Nanobody design against a DUF4157 domain-containing protein

The target was a DUF4157 domain-containing protein from Myxococcota, possibly one domain of a longer chain. Its site was mostly helical, with a few loop residues, and mixed acidic side chains with aromatic and aliphatic ones. All structures and outcomes here were computed, and none was measured in an assay.

Target sequence: MSAQSGAASSGAQVQGPRATPRTDAYLDDLRREFPRLRIVHKQDHAWSRRIDALLRAITFGGQAAYVSTYTTVLGCTIYLPSAWAERSDEARYITLRHEAVHLRQFRRFTVPGMTLIYGLPLFPVGLALGRALIEWEAYRETLAAYADVYGIEGARDPALHAHIRLQFTGPAYVFMWPFPRMVQRAIDREVAALEAHRQTPAAP

Starting nanobody, numbered sequentially along its chain: QVQLQESGGGLVQAGGSLRLSCVASGRIPDDTLMVWFRQAPGKERKFVAAISSGSTSYAESVKGRFTISRDNAKNTVHLQMNSLKPEDTAVYYCHSLNYPTMIDYWGKGTQVTVSS

Backbone model:
Amino acid sequence: MSAQSGAASSGAQVQGPRATPRTDAYLDDLRREFPRLRIVHKQDHAWSRRIDALLRAITFGGQAAYVSTYTTVLGCTIYLPSAWAERSDEARYITLRHEAVHLRQFRRFTVPGMTLIYGLPLFPVGLALGRALIEWEAYRETLAAYADVYGIEGARDPALHAHIRLQFTGPAYVFMWPFPRMVQRAIDREVAALEAHRQTPAAP
Amino acid sequence: QVQLQESGGGLVQAGGSLRLSCVASGRIPDDTLMVWFRQAPGKERKFVAAISSGSTSYAESVKGRFTISRDNAKNTVHLQMNSLKPEDTAVYYCHSLNYPTMIDYWGKGTQVTVSS
């Protein structure tokens, strides 16, 4: 437990205890759903540091953010980046909603199954249907989380859409689906579904 | 590196109006989501209003009374608060998102106090 992680997130003003109440409540839910859930901080984890060093070496510094920025999931373990301490309650919550999808995918498909799905259909270069489908399920949850925190305009934000498109079309996931119009259409469909659901909430 | 500075807070009687401003230093793209949150004493930070590319949304408790707007030429977001109630008393924070890093930007806040 780090007493420093939320204290100065928006400048020198401190209001009450160091609270990430939305994140804390969601973590409690996740621990109930996944009794074996582990949280690991990448900067304190020898294998994560070795992976970061390897990525730096083989990309000649091109991928240098594995420990600092990226959150990853393997099995029932969430690996938090060093930048986690600087993120607000809202940002942490949205990230955990995304990663929870991966926790459920590992439970559903097992670690070997996820390895096959994530890596096997590599054809042609930049087409990885399994990886794309796995990540799309998680980004649907990301859109829902933004709508939850910021209202529907959070899910409609063009900058968010551009960020999601880049994950599918760019190098971060090895060009898993380099068809930006297809990705945008999928995003638009999901946002429309979120808006419709929120306008007609379930009757009691 | 982006810094946000709120202004325009103060003391006002119930039924009155205030206009908050948030000026961003550094480069913010014109279509960046800008958000107002508020935090009442002893309570959690709560969403108030958001604006993205001319579209807006509001928390239910402020709809019809508050209006968010954006002046991209001045890199400024405004929150016009009308028909103020004592329940609106809070510190109001300006907030901006950075998607690649998931590190977000928050202002220091401006106090709004609505007296009955």
């Amino acid at each position: 437990m780090s007493a420093q992680s939320g204290a100065a997130s928006s400048g020198a003003q401190v209001q009450g205890p160091r609270a990430t109440p939305r994140t804390d409540a969601y973590l409690d839910d996740l621990r109930r759903e996944f009794p074996r859930l582990r949280i690991v901080h990448k900067q304190d984890h020898a294998w994560s540091r070795r992976i970061d060093a390897l990525l730096r070496a083989i990309t000649f510094g091109g991928q240098a953010a594995y420990v600092s920025t990226y959150t990853t999931v393997l099995g029932c373990t969430i690996y938090l980046p060093s930048a986690w301490a600087e993120r607000s309650d809202e940002a942490r919550y949205i990230t955990l909603r995304h990663e929870a999808v991966h926790l459920r995918q590992f439970r559903r498909f097992t670690v070997p199954g996820m390895t096959l799905i994530y890596g096997l259909p590599l054809f042609p270069v930049g087409l990885a249907l399994g990886r794309a489908l796995i990540e799309w399920e998680a980004y649907r949850e990301t859109l829902a989380a933004y709508a939850d925190v910021y209202g529907i305009e959070g899910a409609r934000d063009p900058a968010l859409h551009a960020h999601i498109r880049l994950q599918f079309t760019g190098p971060a996931y090895v060009f898993m689906w380099p068809f930006p119009r297809m990705v945008q259409r999928a995003i638009d469909r999901e946002v429309a579904a979120l808006e419709a659901h929120r306008q007609t909430p379930a009757a009691p | 590196q982006v810094q946000l500075q709120e202004s325009g807070g103060g003391l006002v009687q119930a039924g009155g109006s205030l206009r908050l401003s948030c000026v961003a230093s550094g480069r913010i793209p014109d279509d960046t989501l800008m958000v107002w949150f508020r935090q009442a004493p002893g309570k959690e930070r709560k969403f108030v209003a958001a604006i993205s590319s001319g579209s807006t949304s509001y928390a239910e408790s402020v709809k019809g009374r508050f209006t968010i707007s954006r002046d991209n030429a001045k890199n400024t977001v405004h929150l016009q608060m009308n028909s103020l109630k004592p329940e609106d008393t809070a510190v109001y924070y300006c907030h901006s998102l950075n998607y690649p890093t998931m590190i977000d930007y928050w202002g220091k806040g401006t106090q709004v106090t609505v007296s009955s």

In the starting model, CDR3 met the target around Glu86 to Ser88 and between Tyr146 and His163. CDR1 touched the target's Asp157, CDR2 its Glu153, and the framework its Pro21, Ser88, Glu90 and Tyr150. Each design made one swap in the template, meaning the best nanobody so far.

The first design changed aspartate 104 to leucine in CDR3, and it ranked far lower. The aspartate had hydrogen-bonded to the backbone and side chain of the target's Ser88. A leucine side chain cannot make such bonds, but the nanobody could not be placed reliably, so the cause remained uncertain.

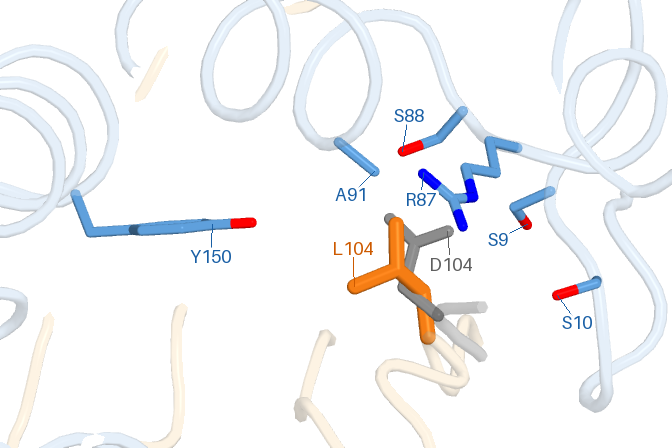
Aspartate 104 to leucine, with the old side chain gray, the new one orange and target residues blue, including Arg87, Ser88 and Ala91. Only one of the repeated predictions is pictured each time, with dashes for its possible hydrogen bonds; the text goes by what most predictions agree on, which may be fewer bonds.

Swapping tyrosine 99 to arginine in CDR3 was predicted to weaken binding. The tyrosine had nestled among the target's Tyr146, Asp157, Ala159, Leu160 and His163, with a hydrogen bond to Asp157. Arginine kept Tyr146 and formed a salt bridge with Asp157, but the charge pair apparently did not repay the lost packing.

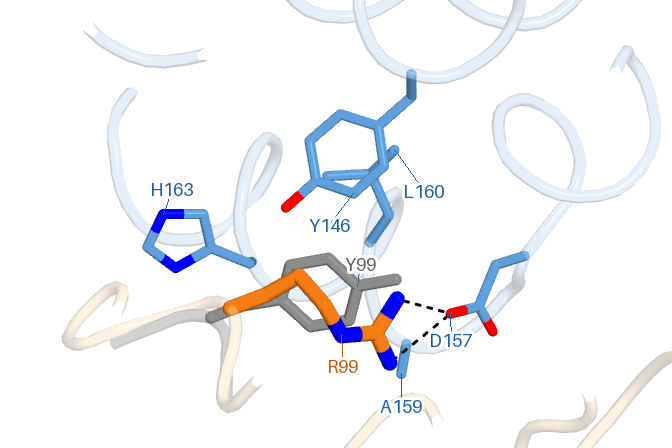
Tyrosine 99 to arginine, with target Tyr146, Asp157, Ala159, Leu160 and His163.

For tyrosine 99 to leucine, the predicted effect was negative. The pose moved, and leucine reached only the target's Tyr146 and Ala159. A shorter, purely hydrophobic side chain seemed unable to span this patch, and it offered Asp157 no hydrogen bond.

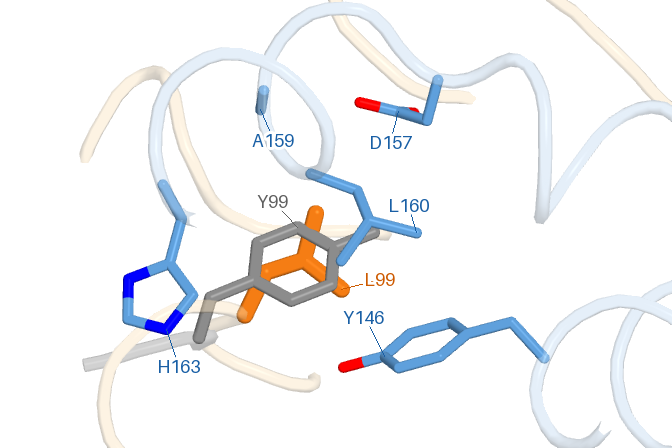
Tyrosine 99 to leucine, beside target Tyr146, Asp157 and Ala159.

Changing serine 57 to glutamine in CDR2 ranked higher, and this design became the template. Both side chains rested against the target's Glu153. The nanobody shifted, however, bringing its Ser55, Thr101 and Met102 against the target's Pro158, Thr69 and Ile94, respectively. The benefit may have come from this wider resettling.

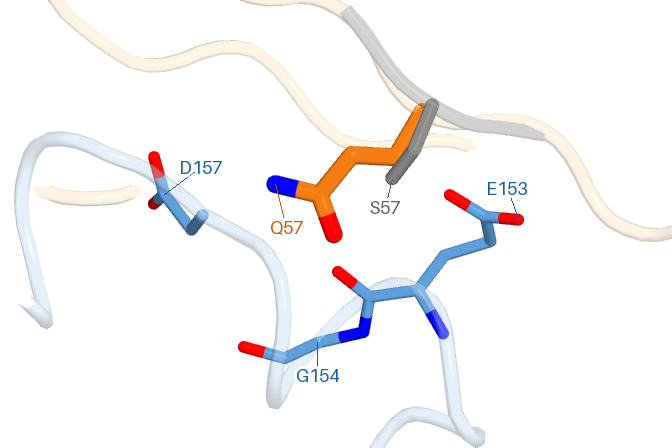
Serine 57 to glutamine near target Glu153, Gly154 and Asp157, with the old binder laid onto the new pose.

A swap of threonine 101 to arginine in CDR3 was predicted to weaken binding greatly. Threonine had touched the target's Thr69 while its backbone hydrogen-bonded to the target's Arg87. No dependable pose emerged for the variant, so a poor fit for the larger side chain was only a possible explanation.

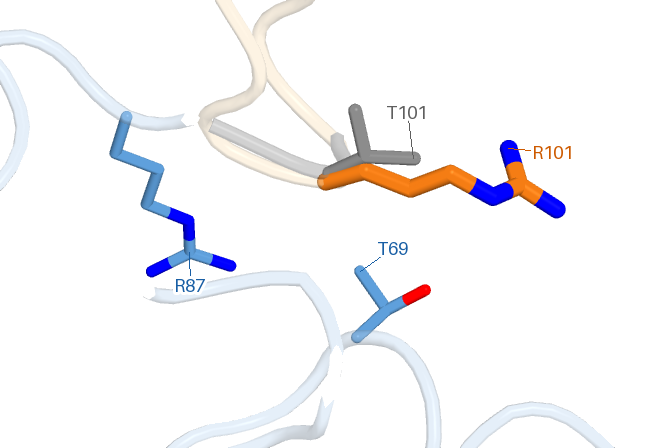
Threonine 101 to arginine, with target Thr69 and Arg87.

In CDR1, leucine 33 to arginine had a positive predicted effect and joined Gln57 in the template. Leucine had only grazed the target's Asp157. Arginine lay against it, formed a salt bridge with it and hydrogen-bonded to the backbone of the target's Glu153, suggesting that a long, positive side chain suited this acidic patch. As the pose adjusted, the binder's Gln57 also bonded to that backbone, although its His95 lost a hydrogen bond to the target's Tyr150.

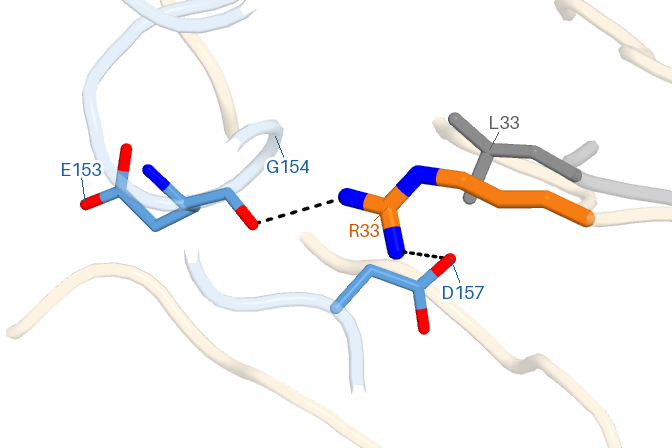
Leucine 33 to arginine, beside target Glu153, Gly154 and Asp157.

The design changing aspartate 104 to glutamine ranked far below this template. Aspartate had sat near the like charge of the target's Glu90 while bonding to its Ser88. Glutamine removed the charge and could in principle still form hydrogen bonds, yet the model found no convincing placement. Polarity alone appeared insufficient here.

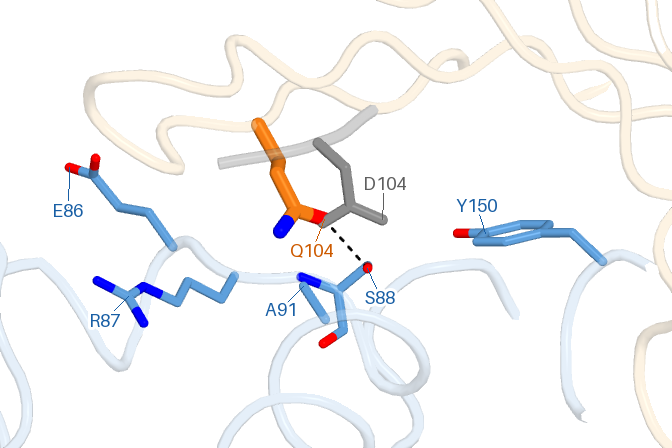
Aspartate 104 to glutamine, with target Glu86, Arg87, Ser88 and Ala91.

With aspartate 104 to tyrosine, predicted binding was essentially unchanged, and the template stayed as it was. The ring gave up the bonds to the target's Ser88, settled against its Ala91 and Tyr146, and hydrogen-bonded to the latter. In the altered pose, the binder's His95 and Leu97 gained contacts with the target's Tyr150, while the binder's Arg45 lost its salt bridge to the target's Glu90. Gains and losses seemed to cancel.

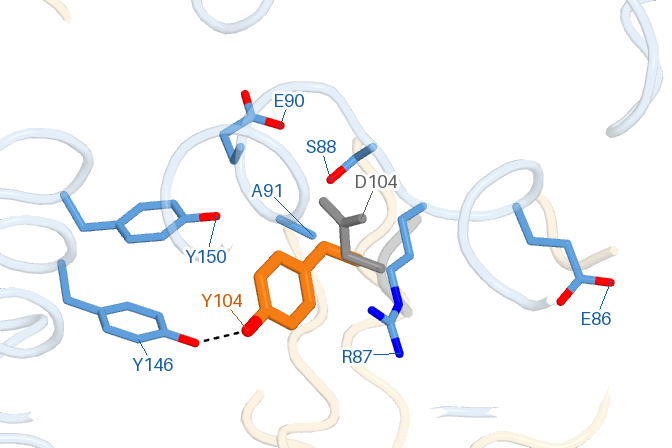
Aspartate 104 to tyrosine, among target Ser88, Glu90, Ala91, Tyr146 and Tyr150.

The predicted effect of threonine 101 to isoleucine was strongly negative. The backbone hydrogen bond to the target's Arg87 survived, but the nanobody moved. Its Asp104 no longer fitted closely against the target's Ser88, and its Trp106 lost a hydrogen bond to the target's Glu90. The small, polar threonine may have helped set the loop's position, though the contacts did not fully explain so large a drop.

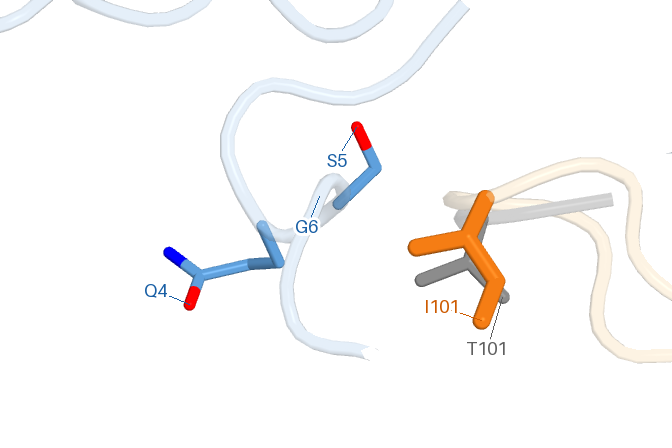
Threonine 101 to isoleucine, with target Gln4, Ser5 and Gly6 and the old binder laid onto the new pose.

Swapping glutamine 57 to lysine ranked lower. Glutamine had leaned on the target's Glu153 and bonded to its backbone, whereas lysine hardly reached it and formed no salt bridge despite the opposite charge. The binder's Trp106 also came away from the target's Glu90. A nearby acid was apparently not enough to make a positive charge useful.

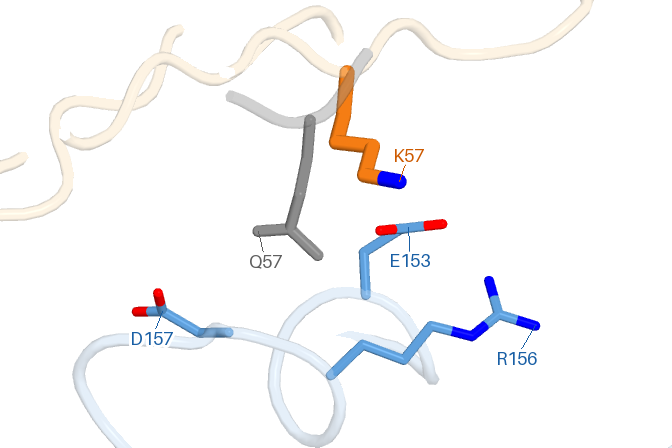
Glutamine 57 to lysine, near target Glu153, Arg156 and Asp157.

Changing tyrosine 99 to phenylalanine was predicted to weaken binding sharply. The ring still met the target's Tyr146, Ala159, Leu160 and His163, but without the hydroxyl it lost Asp157. The pose changed, and the binder's Ser52 and Arg33 lost hydrogen bonds to the target's Asp157 and Glu153, respectively. The hydroxyl probably helped hold this polar network together.

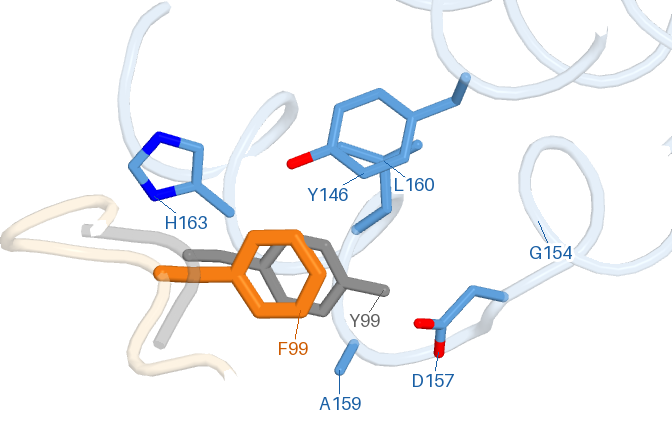
Tyrosine 99 to phenylalanine, among target Tyr146, Asp157, Leu160 and His163.

The swap of arginine 33 to glutamine ranked much lower. Glutamine hydrogen-bonded to the target's Asp157, but the salt bridge and the bond to the target's Glu153 backbone were gone. The binder's Arg45 and Trp106 also lost polar links to the target's Glu90. This suggested that arginine's charge and reach mattered beyond simple hydrogen bonding.

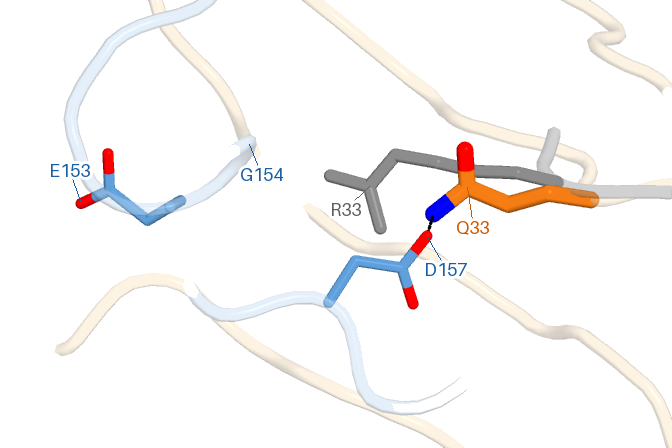
Arginine 33 to glutamine, with target Glu153, Gly154 and Asp157.

For tyrosine 99 to tryptophan, the predicted effect was large and negative. The indole retained the target's Tyr146, Leu160 and His163 but lost Ala159 and Asp157, and the binder's Ser52 again lost its hydrogen bond as the pose moved. More aromatic surface seemed no substitute for tyrosine's shape and hydroxyl.

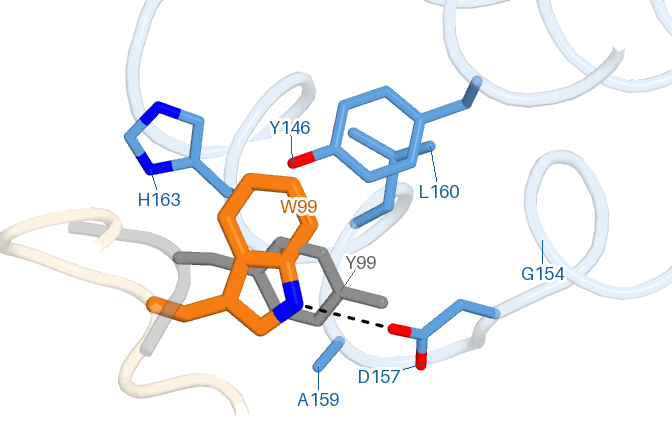
Tyrosine 99 to tryptophan, beside target Tyr146, Asp157, Ala159, Leu160 and His163.

A design changing proline 100 to threonine in CDR3 ranked lower. Proline had only brushed the target's Thr69 and His163, and threonine just brushed His163. The binder's Tyr99 gained a backbone hydrogen bond to that histidine, but Arg33 lost its bond to the target's Glu153 and Trp106 left the target's Glu90. With so little direct contact, proline may have served by stiffening the loop.

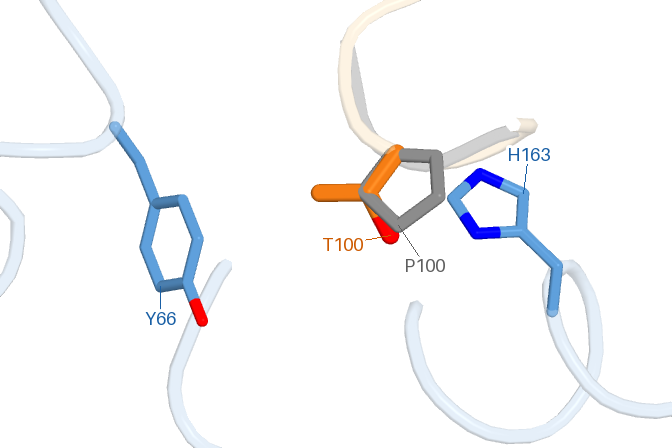
Proline 100 to threonine, with target Tyr66 and His163.

Swapping aspartate 104 to phenylalanine was predicted to strengthen binding, and the design became the template. The ring traded the bonds to the target's Ser88 for contact with its Ala91 and Tyr146, and removed a negative charge near its Glu90. The binder's His95 and Leu97 engaged the target's Tyr150 in the shifted pose, while the binder's Arg45 lost its salt bridge. Since leucine and glutamine had also removed the charge, an aromatic ring appeared necessary to compensate for leaving Ser88. The contacts did not clearly explain why phenylalanine outranked tyrosine.

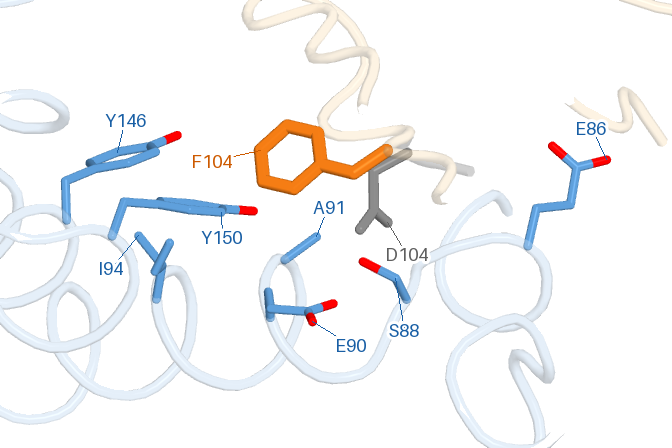
Aspartate 104 to phenylalanine, among target Ser88, Glu90, Ala91, Tyr146 and Tyr150.

On this template, tyrosine 99 to valine ranked far lower. Valine touched the target's Leu160 and His163 but lost Tyr146, Ala159 and the hydrogen bond to Asp157. The small, branched side chain was probably too short to connect the two sides of the patch.

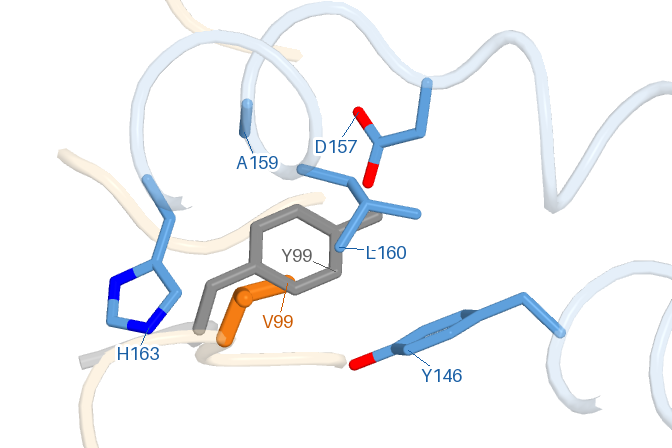
Tyrosine 99 to valine, with target Tyr146, Asp157, Leu160 and His163.

Changing arginine 33 to proline had a strongly negative predicted effect. Proline could not reproduce the salt bridge to the target's Asp157, and its constrained backbone may also have distorted CDR1. The modelled complex was too uncertain to separate these possibilities.

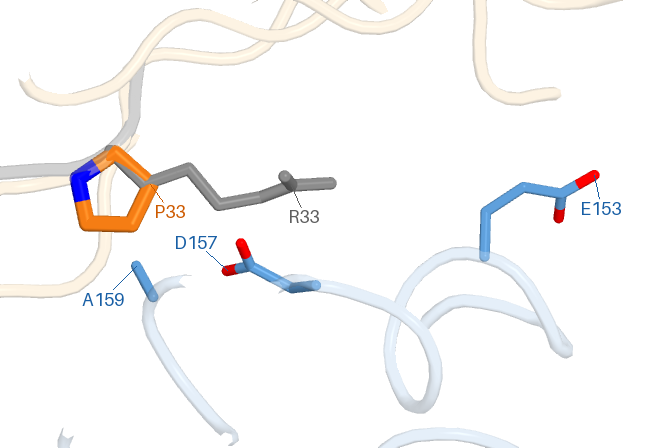
Arginine 33 to proline near target Glu153, Asp157 and Ala159, with the variant laid onto the earlier design's pose.

At the base of CDR3, histidine 95 to tryptophan was predicted to weaken binding greatly. Histidine had lain against the target's Tyr150 and hydrogen-bonded to it. The bulkier indole may have crowded that spot, although no reliable pose was available to show it.

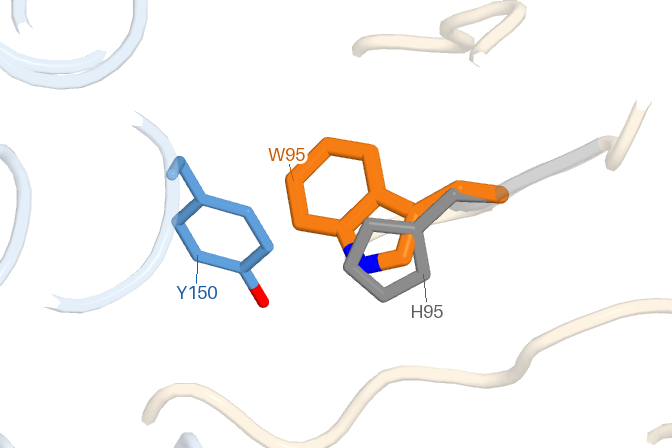
Histidine 95 to tryptophan beside target Tyr150, with the variant laid onto the earlier design's pose.

The best design overall combined leucine 33 to arginine, serine 57 to glutamine and aspartate 104 to phenylalanine. It ranked far higher than the starting nanobody, and its interface was predicted with confidence.

Final nanobody: QVQLQESGGGLVQAGGSLRLSCVASGRIPDDTRMVWFRQAPGKERKFVAAISSGSTQYAESVKGRFTISRDNAKNTVHLQMNSLKPEDTAVYYCHSLNYPTMIFYWGKGTQVTVSS

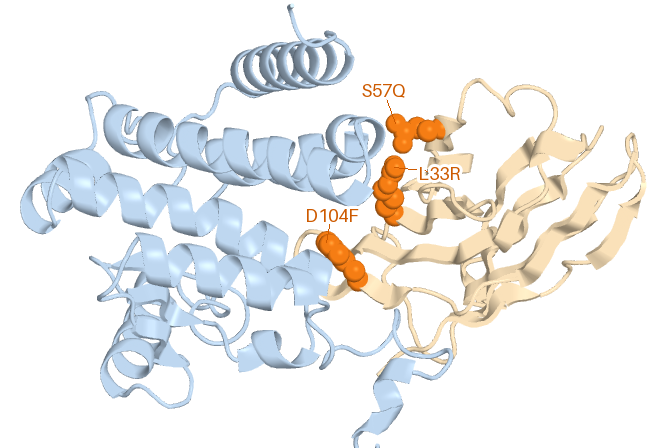
The whole final complex, with the target pale blue, the binder pale orange and the side chains that differ from the start as orange spheres.

For this target, the predictions favored aromatic packing from CDR3 together with specific polar contacts to the target's Asp157. On the binder, that meant arginine at 33 for the salt bridge, tyrosine at 99 for both its ring and its hydroxyl, and phenylalanine at 104 against the target's Ala91 and Tyr146. The binder's Phe37, His95, Leu97 and Trp106 gathered around the target's Tyr150, and its Met102 covered the target's Arg87, Ala91 and Ile94, though of these binder positions only 95 was varied. Glutamine was preferred at 57, perhaps indirectly, since it was not among the final contacts.

The predictions also favored keeping the binder's Pro100 and Thr101, possibly for loop shape. They disfavored every tested replacement of Tyr99, added bulk at 95 or 101, lysine at 57, loss of the positive charge at 33, and leucine or glutamine at 104.